Researcher: The target is a DUF148 domain-containing protein from an unclassified Bacillus.

Target sequence: MRLAAGTIALMLLLPAAAAANTMIQSPPQEQGTEAHEGKMESQGKHRMPFEVKEVELQSWAEKYTPEKAEEWKTVLAERKQLHDKWMSPEMAPKREAFEKERQAKIEEIKALRQQFEEGKLTREEFLKRAHEKMQPNGATTMKGHAVYPRLHAAVEKGDTKEAGLLLNKLLAFYKSHNERLADRMK

Starting minibinder sequence: DVAYFNKQLDRALDNPNYKRMQRLYEEVSDYLKKAKAKGSITEEEIADLAEILSVLDLLLDDFEDDDFSQ

This is the structural model for those sequences.
Amino acid sequence: MRLAAGTIALMLLLPAAAAANTMIQSPPQEQGTEAHEGKMESQGKHRMPFEVKEVELQSWAEKYTPEKAEEWKTVLAERKQLHDKWMSPEMAPKREAFEKERQAKIEEIKALRQQFEEGKLTREEFLKRAHEKMQPNGATTMKGHAVYPRLHAAVEKGDTKEAGLLLNKLLAFYKSHNERLADRMK
Amino acid sequence: DVAYFNKQLDRALDNPNYKRMQRLYEEVSDYLKKAKAKGSITEEEIADLAEILSVLDLLLDDFEDDDFSQ
Repeated sequence: MRLAAGTIALMLLLPAAAAANTMIQSPPQEQGTEAHEGKMESQGKHRMPFEVKEVELQSWAEKYTPEKAEEWKTVLAERKQLHDKWMSPEMAPKREAFEKERQAKIEEIKALRQQFEEGKLTREEFLKRAHEKMQPNGATTMKGHAVYPRLHAAVEKGDTKEAGLLLNKLLAFYKSHNERLADRMK
Repeated sequence: DVAYFNKQLDRALDNPNYKRMQRLYEEVSDYLKKAKAKGSITEEEIADLAEILSVLDLLLDDFEDDDFSQ
């Protein structure tokens, strides 16, 4: 019958065959990167995601949480100001140090992943150690990247209540992010 | 397919890019949702995909500030 296996096999075949070929010549994920925003709007969430996210977030804030639209404008403007300062030549040594630390963390994740693939770690041990490396205080919070796809889905369904709730979560996230970025520059 | 997504994760770890990692996160999430709804996926495959999502989640959180890269 049309049991999901048949459907998934079609999806898997497309990703395996076409995606391997597509991945290799890769429709190139982000072909518009050099085209001055190239408007990969059909894939805007893939190209410079925050640039597209800012426009969408402001529009959605005005529609689904209008009482917070001015606060959104302020928080997003602050995020842009902080990021512009972070990218300034003055911050280059701190950016360099931050990037080296990031690279070291990624190498540790790769090493842990290899140990898991070799059978030296269980999946649970691998994930625990990876979390400890990336989040040493063990805090687990709703992250912007995890909320954004749910917000997109709520908007597509016209679920106004869910969209408003998710926008409130994102607003709190961006406020926290602005504090962390400001602290990083000190 | 799990093997495909694991390869994509390996590539992301070798050359991290926020936009690419976000796209992969969404692709894996969407695939997992559809496969579970159709009942065409094993518990081991679910665990493998959830692991990929967990790693991407950690990476994306660390790279969140790179969204403002020009």

Modeller: Every structure here, and every gain, loss or tie, is computed rather than measured.

Researcher: Is predicted binding preserved, improved or reduced following Y18W/D61T?

Modeller: Preserved. Either ring at binder position 18, in helix 2, only grazes target H145. In helix 3, position 61 trades contact with target K143 for T141, while binder D57 forms a salt bridge to K143, perhaps compensating. Only gains are carried forward, so the start remains the running best.

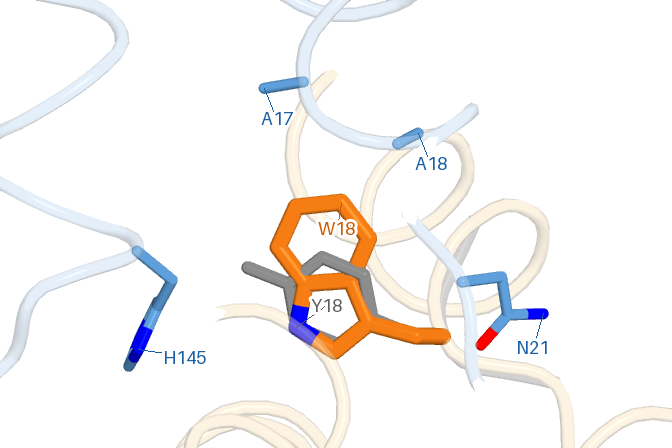
Y18W near target N21 and H145, with the old binder overlaid on the new pose, the old side chain gray, the new orange and target residues blue. Throughout, dashed lines are the polar contacts of just the one model drawn; the description keeps to bonds found in a majority of the models.

Researcher: What happens to binding in the D1M/F63L variant?

Modeller: It is predicted to go down. Binder position 1 makes no steady contact either way. F63, in helix 3, lies against target R102 and I106, whereas leucine reaches only R102. The larger ring probably covers this patch better.

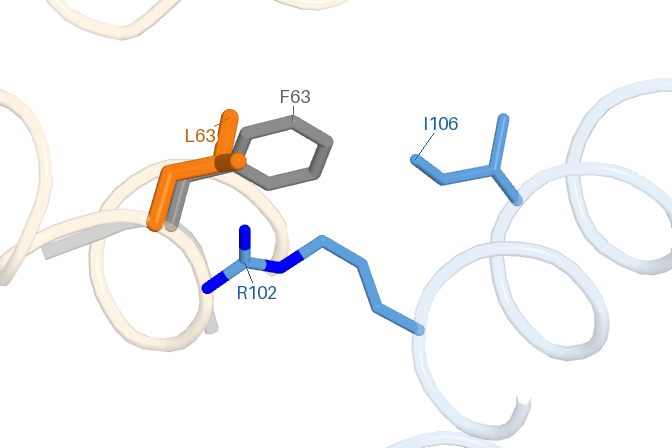
F63L with target R102 and I106.

Researcher: Is D10Q/R11W an improvement or a regression over the running best?

Modeller: Neither; it is predicted to perform on par. In binder helix 1, glutamine at 10 replaces the salt bridge to target R113 with a hydrogen bond and removes a negative charge near target E117. Those effects may cancel. Position 11 has no lasting contact before or after.

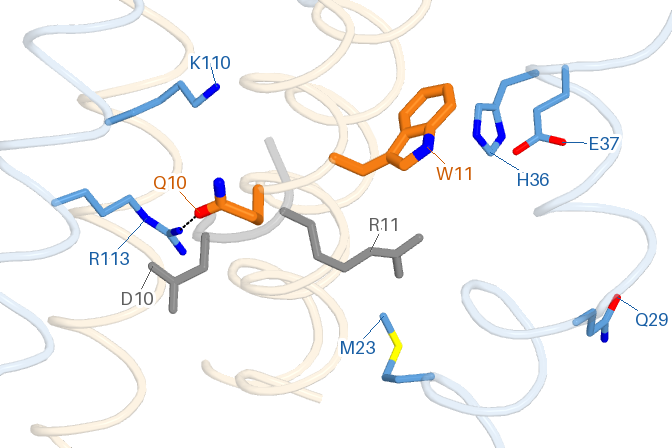
D10Q/R11W with target residues including K110 and R113.

Researcher: Does Y4F/D48N make this a weaker binder?

Modeller: No, predicted binding is unchanged. Neither ring at binder position 4 engages the target steadily. In helix 3, D48N gives up a salt bridge to target R123, while binder L59 gains contact with target I106. That bridge appears dispensable.

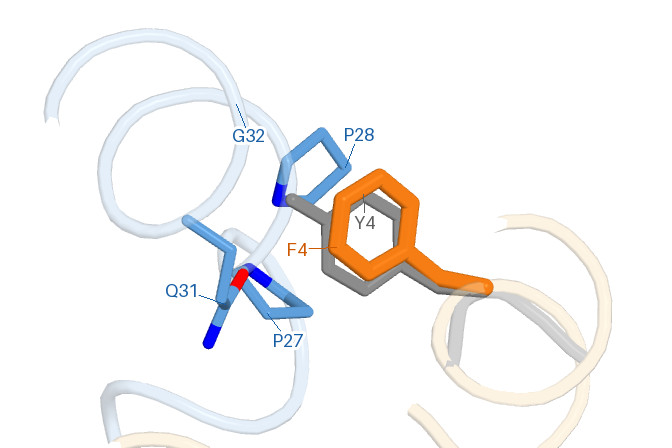
Y4F near target P27, P28 and Q31, with the old binder overlaid on the new pose.

Researcher: Is the effect of L13K/K19A on affinity positive, negative or null?

Modeller: Strongly negative in the prediction. Binder L13, in helix 1, rests against target K110, and binder K19, in helix 2, against target P49. The variant cannot be placed reliably, so its contacts are unknown. A lysine beside K110 might be repelled, but either substitution could be responsible.

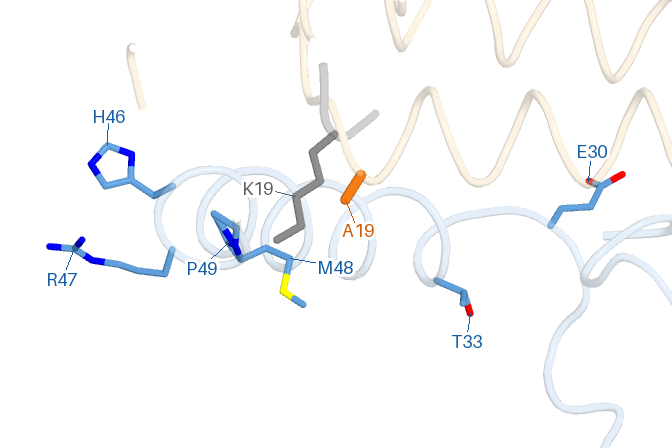
K19A near target R47, M48 and P49.

Researcher: Does K19E/D62S make the binder stick better?

Modeller: No, predicted binding stays roughly where it was. Binder position 19 leaves target P49 and sits near the like-charged target E41. In helix 3, serine at 62 loses the salt bridges to target R102 and K105, though binder D65 gains one to target R180. Neither original side chain seems essential, which turns suspicion toward L13K in the previous variant.

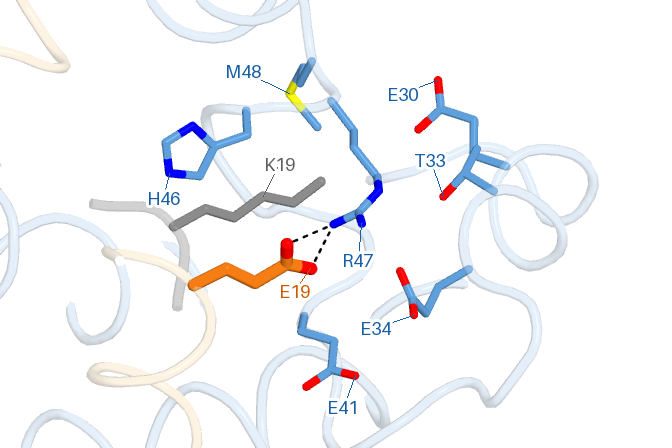
K19E near target E34, E41 and R47.

Researcher: Is predicted binding preserved, improved or reduced following E51W/D61N?

Modeller: Reduced. Binder E51, in helix 3, forms salt bridges to target R113 and R123 while lying against F116 and F126. Tryptophan touches all of these and adds target L127, but cannot pair charges. Binder N61 only brushes target K143, and binder D65 loses its bonds to target H177 and R184. Extra hydrophobic contact apparently does not cover the combined losses.

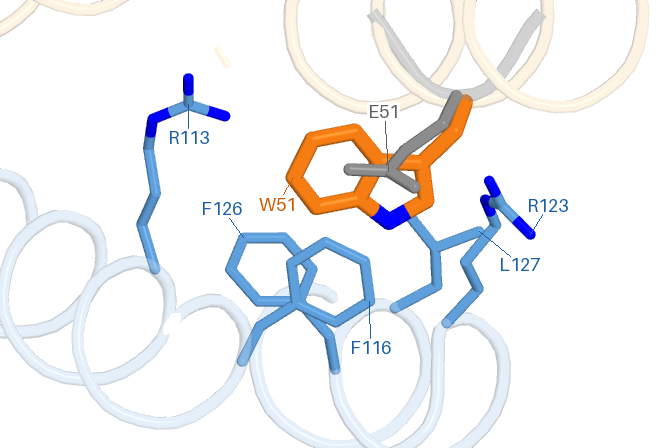
E51W among target R113, F116, R123, F126 and L127, with the old binder overlaid on the new pose.

Researcher: What happens to binding in the L9E/D57Q variant?

Modeller: It likely goes down. In binder helix 1, glutamate at 9 keeps leucine's contact with target R113 and adds a salt bridge. In helix 3, Q57 still hydrogen-bonds to target H145 but no longer packs there. Binder L60 also leaves H145, and binder F63 leaves target I106. The lost packing may outweigh the new bridge.

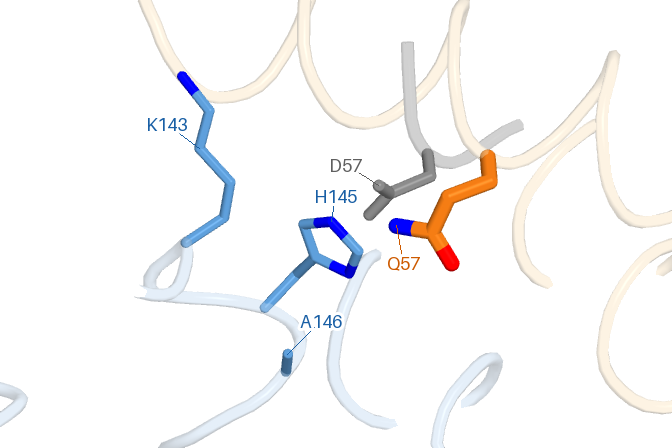
D57Q with target K143, H145 and A146.

Researcher: Is Q22M/E26F an improvement or a regression over the running best?

Modeller: A predicted improvement. Binder Q22 and E26, in helix 2, scarcely reach the target. In a different pose, M22 packs against target M48 and H145, and F26 against target P49, F50, H145 and P149. Hydrophobic side chains plausibly suit this largely nonpolar surface, though their separate shares are unknown. This becomes the running best.

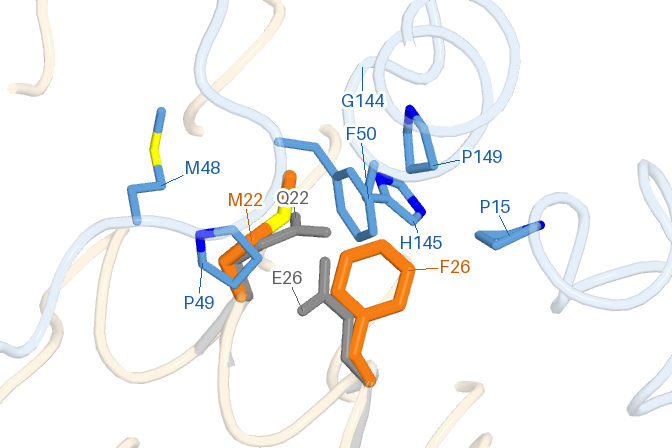
Q22M/E26F with target M48, P49, F50, H145 and P149, with the old binder overlaid on the new pose.

Researcher: Does R23E/D57Q make this a weaker binder?

Modeller: Yes, it is predicted to be weaker. Binder position 23, in helix 2, moves from target P49 to M48 and F50. In the running best, binder D57 has a salt bridge to target K143 and a hydrogen bond to H145; glutamine keeps neither, and binder D61 loses its K143 bridge too. Both variants containing D57Q decline, suggesting aspartate fits better, although the substitution never appears alone.

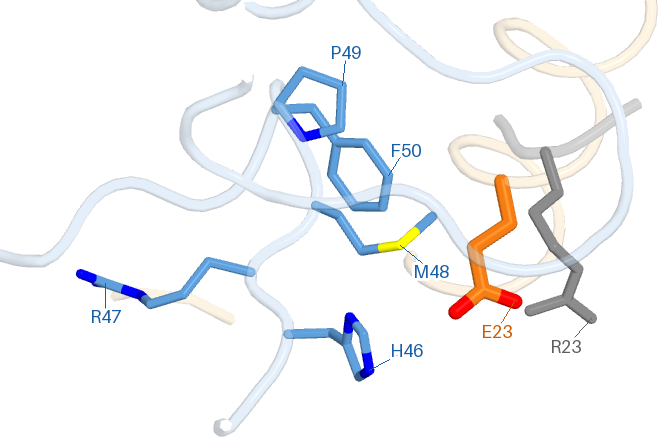
R23E near target M48, P49 and F50.

Researcher: Is the effect of L13Y/L58F on affinity positive, negative or null?

Modeller: Negative, and the predicted drop is large. Binder Y13 keeps target K110 and adds I106. In helix 3, F58 retains leucine's contacts with target A130, H131 and M134 but loses Q135. Binder N6 and L9 lose contacts with target R113, so the bulkier rings may push the helices out of place.

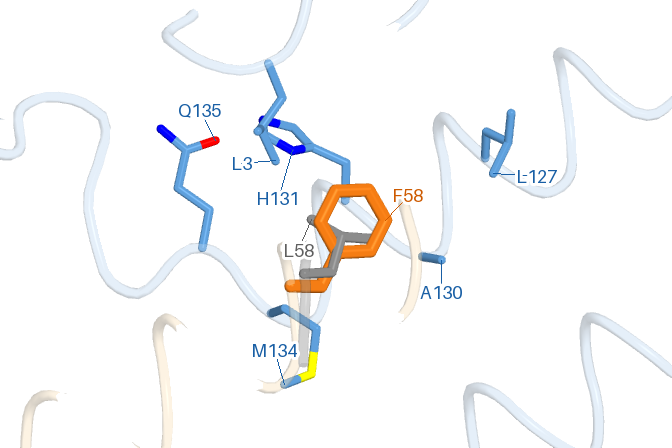
L58F with target A130, H131, M134 and Q135.

Researcher: Does L60F/E64D make the binder stick better?

Modeller: No, it makes predicted binding much worse. Either residue at binder position 60, in helix 3, touches target H145. In the binder's tail, E64 hydrogen-bonds to target G144 and H145, whereas aspartate only skims target R79 and H83. Binder N6 also loses its bonds to target R113. Aspartate may be too short, though the new ring could contribute.

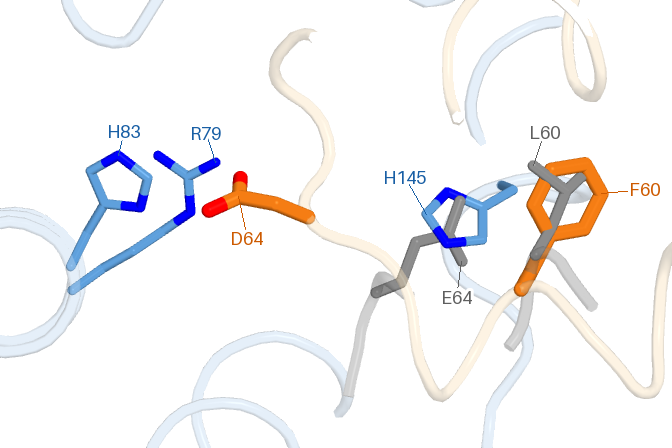
L60F/E64D with target R79, H83 and H145, with the old binder overlaid on the new pose.

Researcher: Is predicted binding preserved, improved or reduced following E64R/F68L?

Modeller: Reduced. Binder R64 trades the bonds to target G144 and H145 for one to the M142 backbone and contact with F173, but brings positive charge near target R180. Further along the tail, L68 gains a backbone hydrogen bond to target R79, which F68 hardly reaches. Binder D61 loses its bridge to target K143. Together with E64D, this suggests that both length and charge matter at 64.

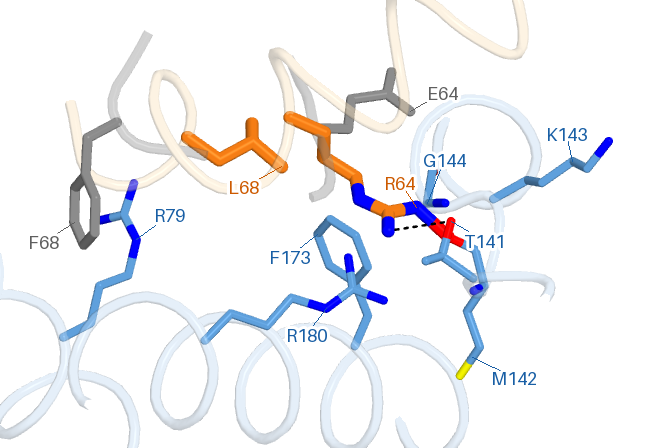
E64R/F68L with target R79, M142, F173 and R180.

Researcher: What happens to binding in the D30S/D62L variant?

Modeller: It likely goes up. Binder position 30, in helix 2, has no steady contact either way. Leucine at 62 gives up the salt bridges to target R102 and K105 but packs against both, keeps M134 and hydrogen-bonds to R102 through its backbone. Binder E64 gains target F173 and H177. Since the earlier variant with serine at 62 only tied, the benefit may come from covering the nonpolar stems of those basic residues, though D30S could contribute. This is the new running best.

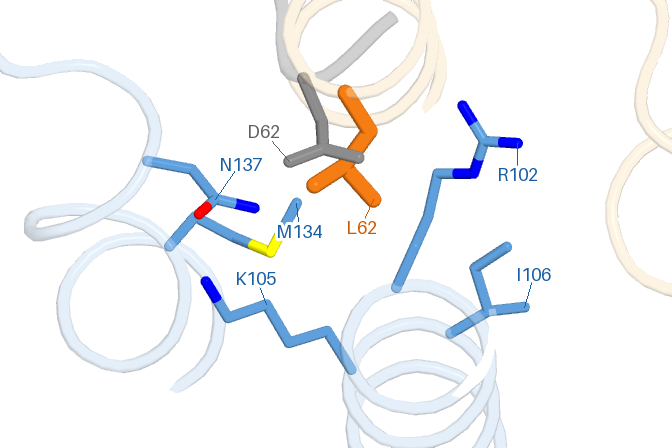
D62L with target R102, K105 and M134.

Researcher: Is F26I/E51D an improvement or a regression over the running best?

Modeller: Neither; the prediction puts it on par. Binder I26 keeps target F50 and swaps P49 for M23. Binder D51 loses contact with target F116, F126 and L127 but retains the R123 salt bridge. Given the decline in the E51W variant, charge may matter more than bulk at 51.

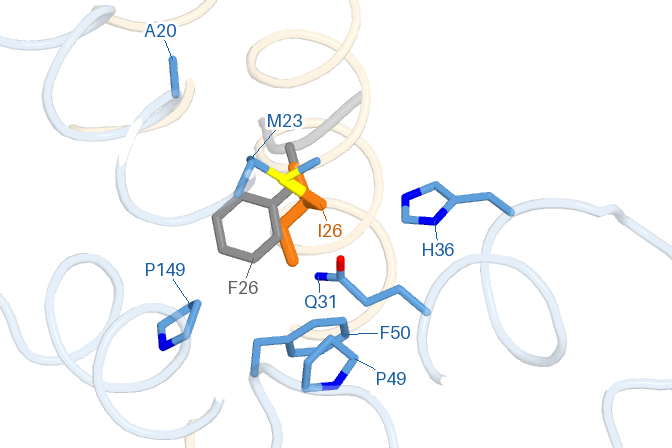
F26I near target M23, P49 and F50.

Researcher: Does D61S/F63D make this a weaker binder?

Modeller: Yes, far weaker by prediction. Binder S61 still touches target K143 but loses the salt bridge. Binder D63 replaces the ring's packing on target R102 and I106 with a bridge to R102, and binder E64 leaves target H177. The variant with D61T tied earlier and the one with F63L declined, so losing the ring is the likelier cause.

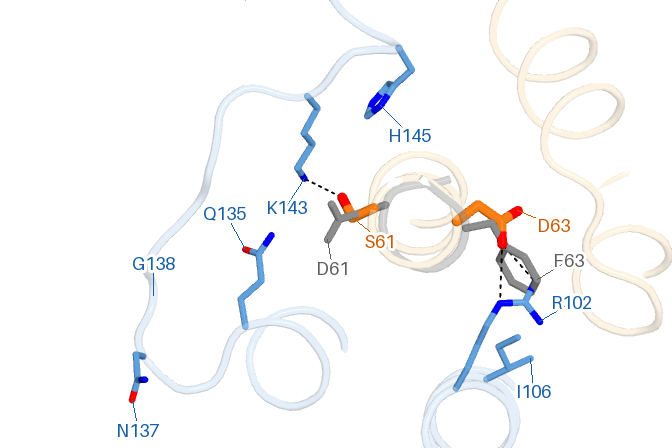
D61S/F63D with target R102, I106 and K143.

Researcher: Is the effect of K33D/A50W on affinity positive, negative or null?

Modeller: Null, as predicted. Binder position 33, in helix 2, loses a faint contact with target M23. In helix 3, W50 reaches target L10, L13 and L14, where alanine has no steady partner. Binder D67 exchanges target R79, Y148 and Y174 for G144 and H145, so gains and losses may balance.

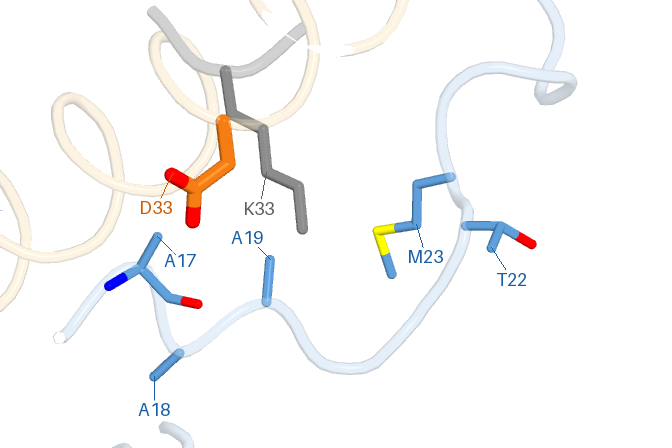
K33D near target A19, T22 and M23.

Researcher: Does P16Y/K33W make the binder stick better?

Modeller: No, predicted binding is much worse. Binder P16, in the loop after helix 1, rests on target I106. Tyrosine keeps that, adds target Q103 and hydrogen-bonds to E107, while binder W33 reaches target S26 and P27. These added contacts do not explain the drop. Binder E64 loses target F173 and H177, and proline's rigidity may also matter.

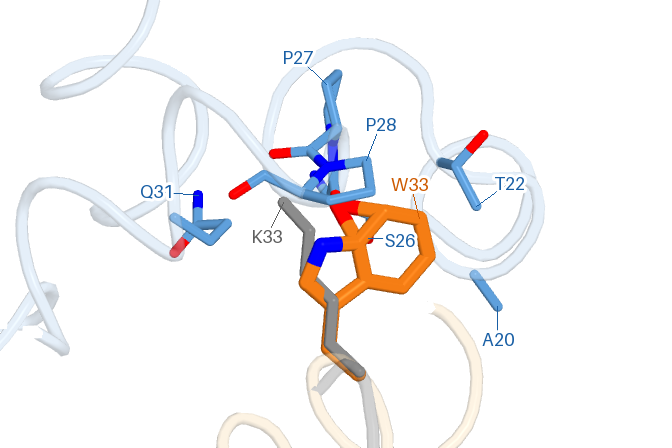
K33W near target S26 and P27, with the old binder overlaid on the new pose.

Researcher: Which design is best overall?

Modeller: The one carrying Q22M/E26F/D30S/D62L, predicted to bind far better than the start, with a confidently modelled interface.

Final sequence: DVAYFNKQLDRALDNPNYKRMMRLYFEVSSYLKKAKAKGSITEEEIADLAEILSVLDLLLDLFEDDDFSQ

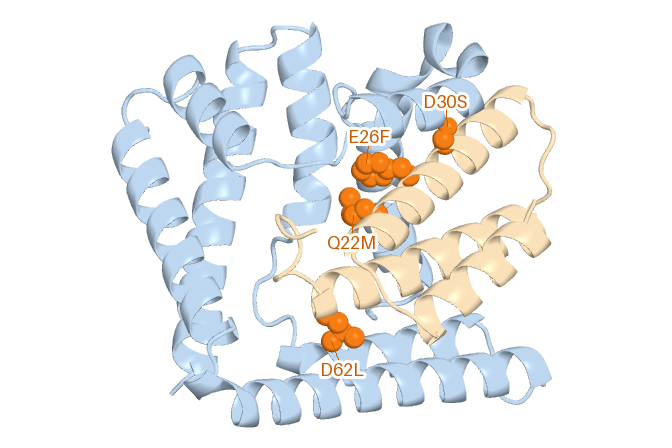
The final complex, with the target pale blue, the binder pale orange and side chains that differ from the start as orange spheres.

Researcher: What does this target want from a binder?

Modeller: The predictions favor hydrophobic packing supported by well-placed acids. In binder helix 2, that means methionine at 22 and phenylalanine or isoleucine at 26, around target F50. In helix 3, they favor leucine at 58 against target A130, H131 and M134, leucine at 62 against R102 and K105, and phenylalanine at 63 against R102 and I106. Binder L13 on target K110 and binder P16 on target I106 seem worth keeping.

The favored polar residues are an acid at binder position 51 for target R123, aspartate at 57 for H145, and glutamate at 64 for H177 and R180. The salt bridges from binder positions 10 and 48 look more negotiable.

The predictions discourage lysine at binder position 13, new rings at 13, 16, 51, 58 or 60, glutamine at 57, smaller residues at 63, and shortening or reversing the charge at 64. Each of these comes paired with another substitution, so individual blame remains an inference.